Scientist: The target is a DUF2087 domain-containing protein from Halobacteria, possibly just one domain of it: MQFKPVPEPPADRTLLATVRRALPATAGAVDDCCQRLVDETPLETRETAATWLTFLRALEVASEEPAGFRRRDASSGTESDTPDDRDREELGRAFRERVYGAETVLTVLERADGPRTVEEVVDAVREQRRADDRTRPSRATEHRRERIERLLGWAVMFDLAERDGAGYRSIRASET

The starting minibinder has 66 residues: SFFYLFDEDMTEDEYEDVFYRNYEAALKLLEEGSSGGEESRSYYSNFFRFFDYFSDKFDRRFLDDQ

Folding the sequences together gives this model.
Amino acid sequence: MQFKPVPEPPADRTLLATVRRALPATAGAVDDCCQRLVDETPLETRETAATWLTFLRALEVASEEPAGFRRRDASSGTESDTPDDRDREELGRAFRERVYGAETVLTVLERADGPRTVEEVVDAVREQRRADDRTRPSRATEHRRERIERLLGWAVMFDLAERDGAGYRSIRASET
Amino acid sequence: SFFYLFDEDMTEDEYEDVFYRNYEAALKLLEEGSSGGEESRSYYSNFFRFFDYFSDKFDRRFLDDQ
């Protein structure tokens, strides 16, 4: 599990697929992957691209080698079709296991009796930390709130949660 | 120095604040090194090594539960 910045989740999978396809297949083929992403995707700045690279590495769909970043191949090369459901499950598993805070926010939703707003999730996470940490809130409060909101959006992207009105709820294992 | 120090006694909230301050400083270095060629690659590589360093300190303090 790694503490890395989380990019703003896109409205749909199109941006994620576009960013993944823009990654070089071979490490060292591109000197500056941030600039490549800015040049070849809707990502507007090298700062945003760097956040995406860090996040994609955490999801195990990008790899950083001594020569540079590359796309990690599953159905590499052609991206023909099909493995959307399996890819989504692998992304969801990696998100939950490797992205700091992902399991925490999902657990809050899973224990809830109904949907939770971003504010309610922030409060629940904060209460857990207060039991172990009595420090006053700091500037980190705004960064944590932003991160939690982004984590919830990615959880929806990966079908681990769903929007319900102004809030979010867990997609419980509903296999009855 | 652009970078803020981590303390062994930091709370999780304080560590997150220091991490994001250092992240903002590193992003500034990445933008300043946006000229092409070898210099751009050096700033690019240092940016990601910097995040790995700070992530490892966070992981060992708050996330290392194996």

Where does it sit?

Colleague: Its two helices cover the target's N-terminal loop around Phe3 and Pro5, a helical surface including Cys34, Arg46 and Ala50, and a basic patch around Arg129 and Arg144. The structures are models, so every effect on binding is a prediction, not a measurement.

Scientist: What happens with L27F, Y44F and F58Y?

Colleague: Leu27, in binder helix 1, touches target Glu47. In helix 2, Tyr44 meets target Asp32, Cys33, Cys34 and Phe69, and Phe58 meets target Phe3 and Tyr100. This mutant is a far poorer predicted binder. It has no reliable pose, so no single swap can be blamed.

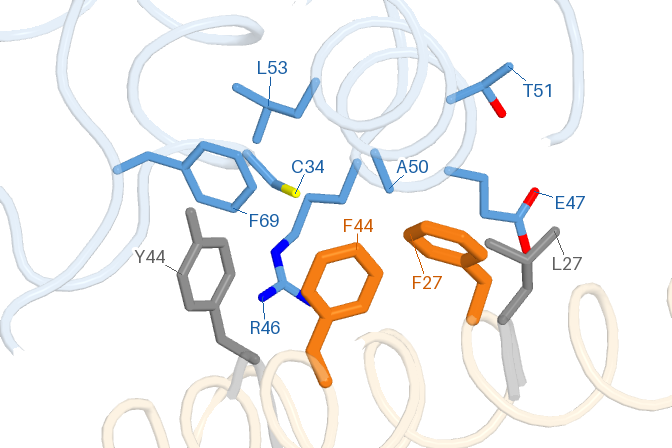
Y44F and L27F overlaid on the starting pose near target Cys34 and Glu47, with old side chains gray, new ones orange and target residues blue. Dashes in these pictures mark polar contacts in a single prediction; some don't hold up in repeat predictions, and the text doesn't count them.

Scientist: And E16T with F58I?

Colleague: Besides the Phe58 change, this replaces Glu16 in helix 1, which touches target Phe3 and forms salt bridges with Arg129 and Arg144. The pair is computed to be strongly unfavorable. Its placement is uncertain, but lost charge pairing may contribute.

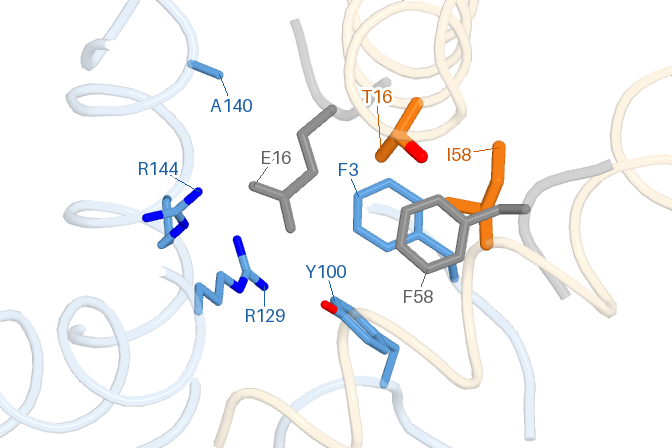
F58I and E16T on the starting pose, near target Phe3, Arg129 and Arg144.

Scientist: What about R41A, Y44E and F58L?

Colleague: All lie in helix 2, where Arg41 pairs with target Asp31 and Tyr44 covers the target cysteines. Predicted binding is about unchanged, so none is kept. Glu44 hydrogen-bonds to the backbone of target Cys33 and Cys34, while Ala41 loses the salt bridge and Leu58 loses target Tyr100. Gains and losses may cancel.

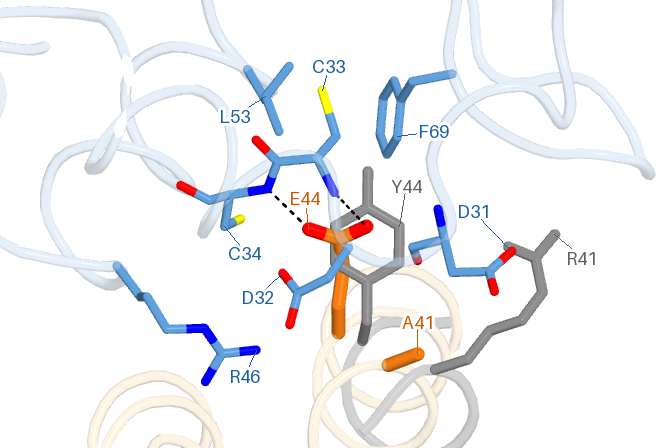
Y44E and R41A near target Asp31, Cys33 and Cys34.

Scientist: Suppose Y44E comes with D17E instead?

Colleague: Asp17, in helix 1, rests on target Ala140. This mutant is a better predicted binder and becomes the current lead. Glu17 only grazes the target, but Glu44 again bonds to the cysteine backbone. Backbone NH groups suit a carboxylate, perhaps outweighing repulsion from target Asp32, though neither swap is isolated.

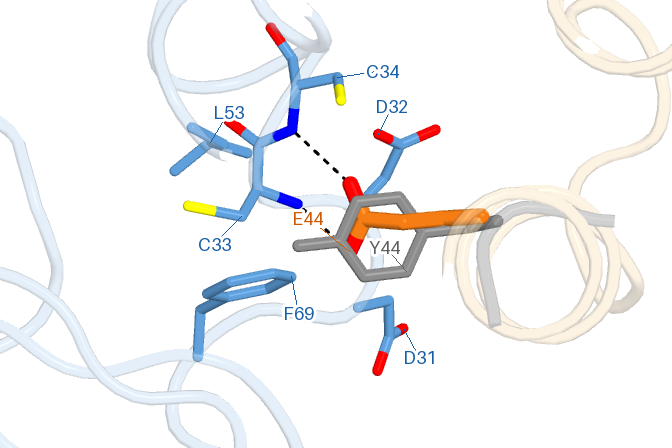
Y44E beside target Asp32, Cys33 and Cys34.

Scientist: How do E16K, Y20R and K28M fare?

Colleague: Along helix 1, Glu16 pairs with target Arg129, Tyr20 contacts target Phe3, Pro5, His143 and Arg147, and Lys28 brushes target Glu47. The set is computed to be very unfavorable, with no dependable pose. New positive charges facing target arginines probably repel them.

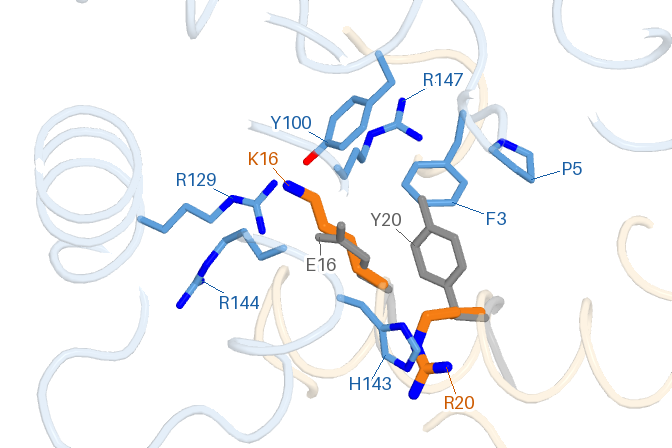
Y20R and E16K on the lead's pose, near target Arg129, His143 and Arg147.

Scientist: And E12V with L27Y?

Colleague: Glu12, early in helix 1, bonds to target Tyr100 and Arg129, while Leu27 lies against target Glu47. The result is a much poorer predicted binder that cannot be placed reliably. Both mutants with a ring at binder position 27 fare badly, hinting at crowding, but each carries other swaps.

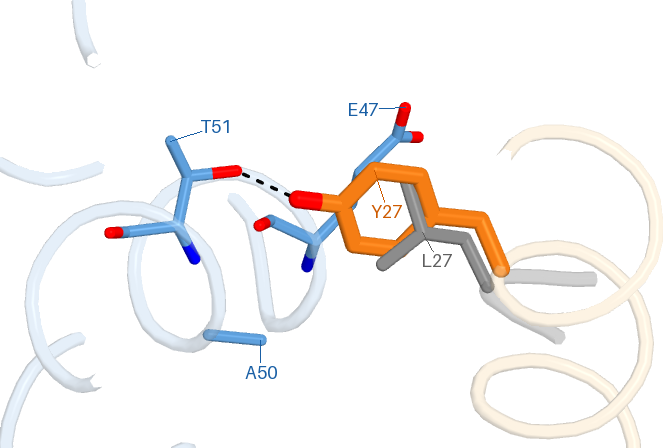
L27Y near target Glu47, Ala50 and Thr51.

Scientist: What of E17Q and F58L?

Colleague: Glu17 skims target Arg139 and Ala140, and Phe58 still meets target Phe3 and Tyr100. These swaps are computed to be strongly unfavorable, leaving no trustworthy pose. Leu58 was tolerated earlier, so the lost negative charge may matter, but such faint contacts don't explain the size of the drop.

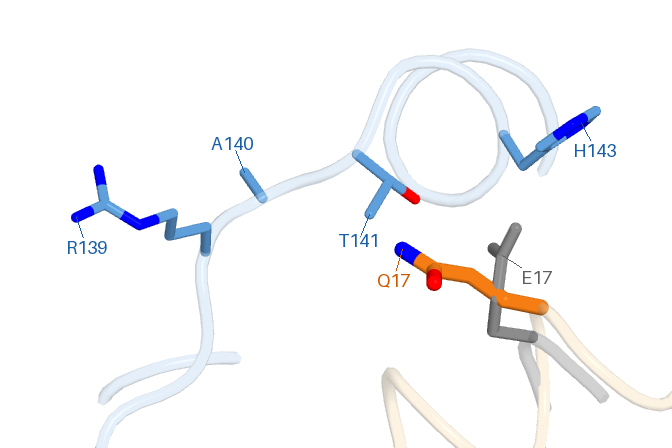
E17Q near target Arg139 and Ala140.

Scientist: How about F19L, E24P and E44S?

Colleague: In helix 1, Phe19 covers target Phe3 and Pro5, and Glu24 just reaches target His143. Glu44 holds the target's cysteine backbone. This is a far poorer predicted binder, of uncertain placement. Proline may disrupt the helix, and serine may be too short to replace glutamate.

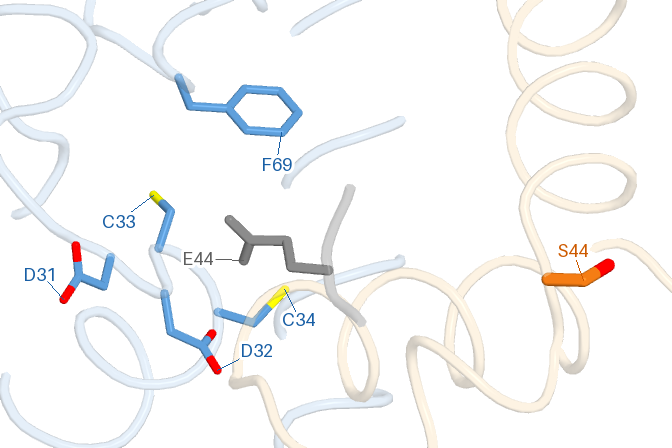
E44S on the lead's pose, near target Cys33 and Cys34.

Scientist: What do F51T and F58I do?

Colleague: In helix 2, Phe51 lies against target Lys4, Pro5 and Thr54, and Phe58 against target Phe3 and Tyr100. Replacing both is computed to be strongly favorable, giving a new lead. Binder Thr51 hardly reaches target Lys4, Ile58 keeps target Phe3, and Glu16 regains its bridge to target Arg144. Smaller side chains may let the helices settle better, though the local contacts don't explain the gain.

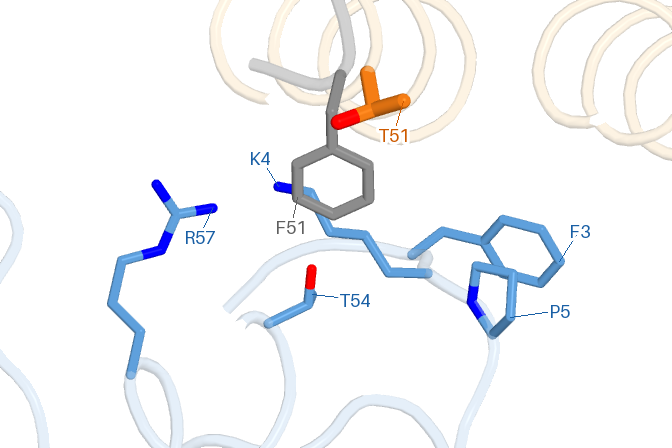
F51T near target Lys4, Pro5 and Thr54.

Scientist: And F19Y with S34A?

Colleague: Phe19 sits on target Phe3 and Pro5, while Ser34, in the binder's connecting loop, has no consistent partner. The computed effect is roughly neutral, so the current lead stays. Tyr19 keeps both contacts, probably because the ring survives, and Ala34 touches target Arg46.

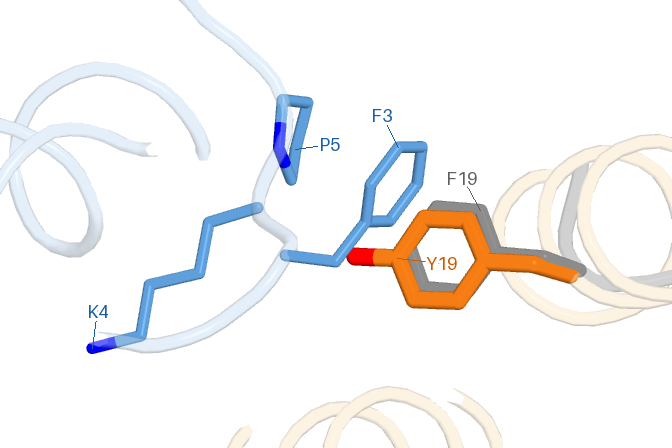
F19Y beside target Phe3 and Pro5.

Scientist: What about F47L and D56G?

Colleague: In helix 2, Phe47 covers target Ala50 and Asp56 grazes target Gln2. The mutant is a much poorer predicted binder, without a credible pose. Leucine may cover the small alanine less well, or glycine may loosen the helix.

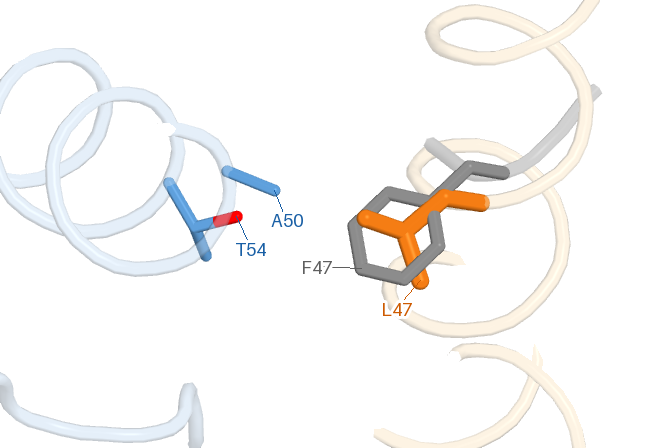
F47L near target Ala50 and Thr54.

Scientist: How does L27V with E44D compare?

Colleague: Leu27 touches target Glu47, and Glu44 bonds to the backbone of target Cys33 and Cys34. Shortening both is computed to be very unfavorable. Val27 keeps its contact, but Asp44 leaves the cysteines and pairs with target Arg46. That suggests position 44 needs glutamate's reach as well as its charge.

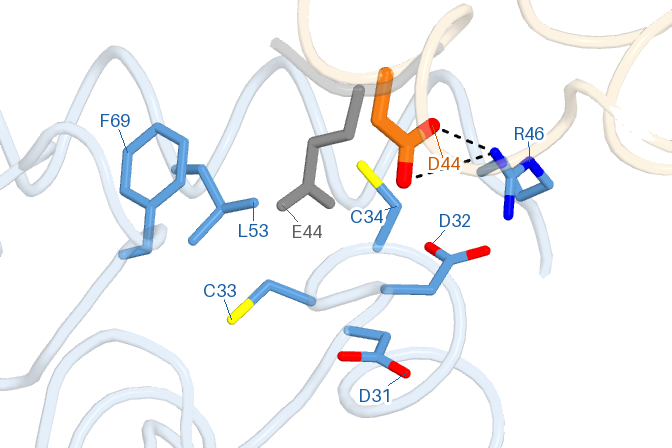
E44D near target Cys33, Cys34 and Arg46.

Scientist: And F19Q plus L63V?

Colleague: Phe19 spans target Phe3 and Pro5, and Leu63, late in helix 2, touches target Tyr100. This is a poorer predicted binder. Val63 keeps its partner and adds target Met1, while Gln19 bonds to the backbone of target Phe3 but loses Pro5. A hydrogen bond may not repay the lost ring packing.

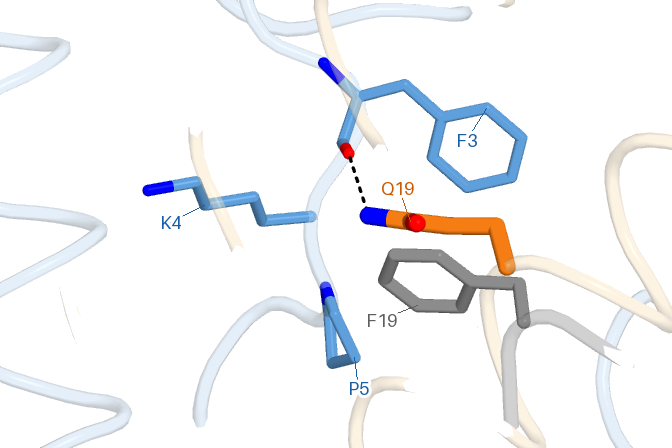
F19Q beside target Phe3 and Pro5.

Scientist: What follows from Y23T and E31Y?

Colleague: In helix 1, Tyr23 touches target Pro5 and hydrogen-bonds to target Thr51, while Glu31 lies against target Glu47. Together the swaps are computed to be strongly unfavorable. Thr23 keeps the packing but loses the bond, probably for lack of reach. Tyr31 removes a like-charge pairing yet finds no stable contact.

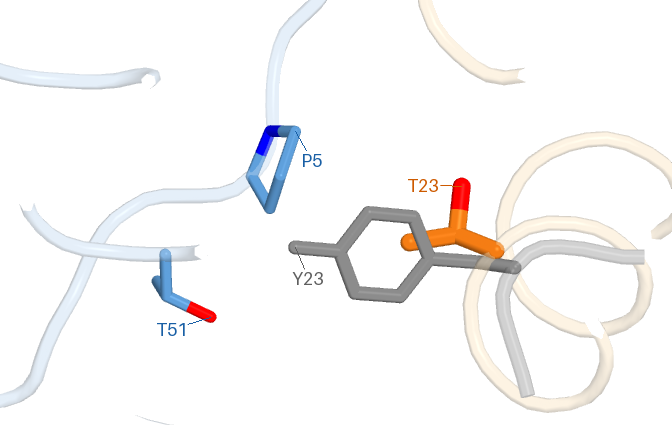
Y23T near target Pro5 and Thr51.

Scientist: What about F48M with D52Q?

Colleague: In helix 2, Phe48 nestles among target Leu53, Thr54, Glu64 and Phe69, and Asp52 forms salt bridges with target Lys4 and Arg57. A far poorer predicted binder results. Met48 keeps those neighbors, whereas Gln52 only hydrogen-bonds to target Gln2 and Lys4. The lost bridges are the likelier cause, though the ring may matter too.

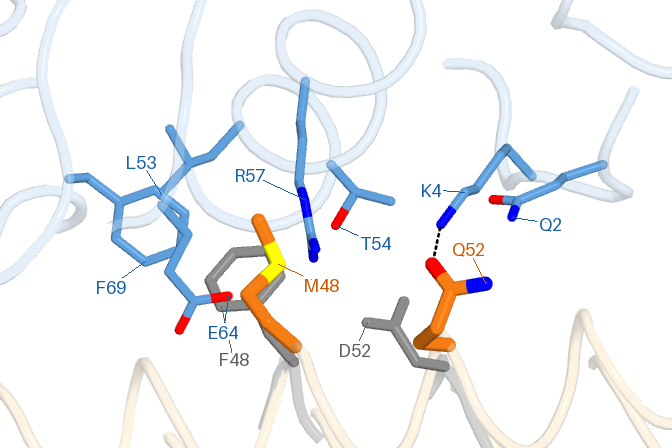
F48M and D52Q near target Lys4, Leu53, Arg57 and Phe69.

Scientist: And E17D with D59N?

Colleague: Glu17 now pairs with target Arg139. Asp59, in helix 2, touches target Gln2 and bonds to the backbone of target Phe3. Predicted binding is about the same, and neither swap is kept. Asp17 makes only glancing contact and Asn59 keeps both interactions, so that salt bridge seems dispensable.

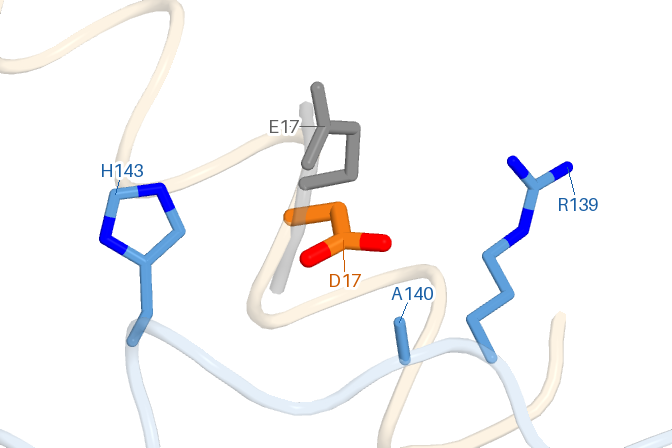
E17D near target Arg139 and Ala140.

Scientist: How do E12F, R41A and D59N fare?

Colleague: Glu12 pairs with target Arg129, Arg41 bonds to target Asp31 and Ala67, and Asp59 meets target Gln2 and Phe3. The trio is computed to be favorable and joins the current lead. Phe12 packs against target Phe3, Tyr100 and Arg129, Ala41 still touches target Asp31, and Asn59 adds a hydrogen bond to target Gln2. The aromatic packing plausibly helps, but the credit cannot be divided.

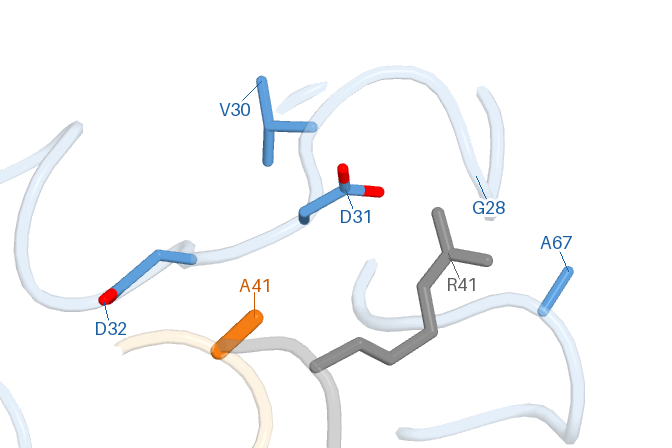
R41A near target Asp31 and Ala67.

Scientist: What about F19Y with G33A?

Colleague: Phe19 covers target Phe3 and Pro5, while Gly33, ending helix 1, bonds through its backbone to target Arg46. This mutant is a poorer predicted binder. Ala33 loses that bond and Tyr19 loses target Pro5. Since Tyr19 was tolerated before, a backbone shape that suits glycine may matter.

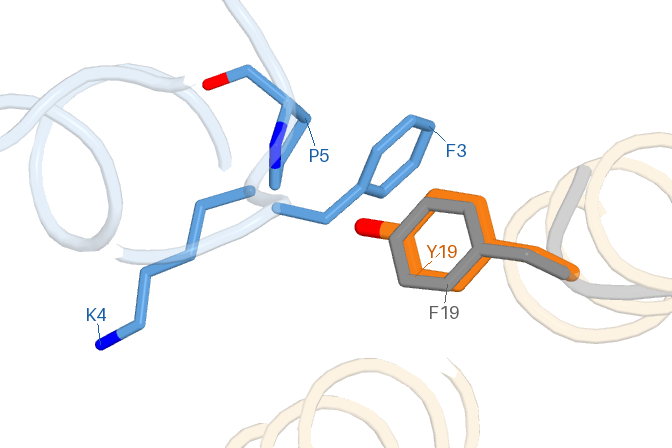
F19Y near target Phe3, Lys4 and Pro5.

Scientist: Which design comes out best overall?

Colleague: The current lead, carrying E12F, D17E, R41A, Y44E, F51T, F58I and D59N. It is a far better predicted binder than the start, with a confidently modeled interface: SFFYLFDEDMTFDEYEEVFYRNYEAALKLLEEGSSGGEESASYESNFFRFTDYFSDKINRRFLDDQ

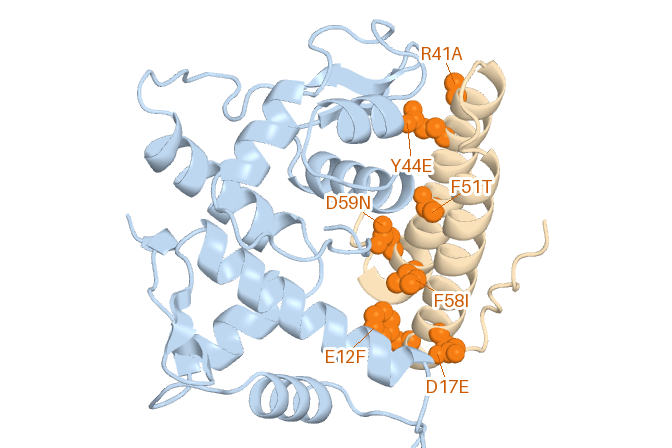
The final complex, with the target pale blue, the binder pale orange and side chains that differ from the start as orange spheres.

Scientist: So what does this target want from a binder?

Colleague: The predictions favor aromatic side chains at binder positions 12, 19, 20 and 23 around target Phe3 and Pro5, and at 47 and 48 over target Ala50. They favor acids at 13 and 16 facing target Arg129 and Arg144, aspartate at 52 for target Lys4 and Arg57, and glutamate at 44 to reach the cysteine backbone. Smaller residues at 51 and 58 do well together, and binder Leu27 and Gly33 seem worth keeping.

They disfavor positive charges facing the basic patch, shortened hydrogen-bonding side chains at 23 and 44, and proline or glycine in mid-helix. Because every mutant combines swaps, these preferences for individual positions remain inferences.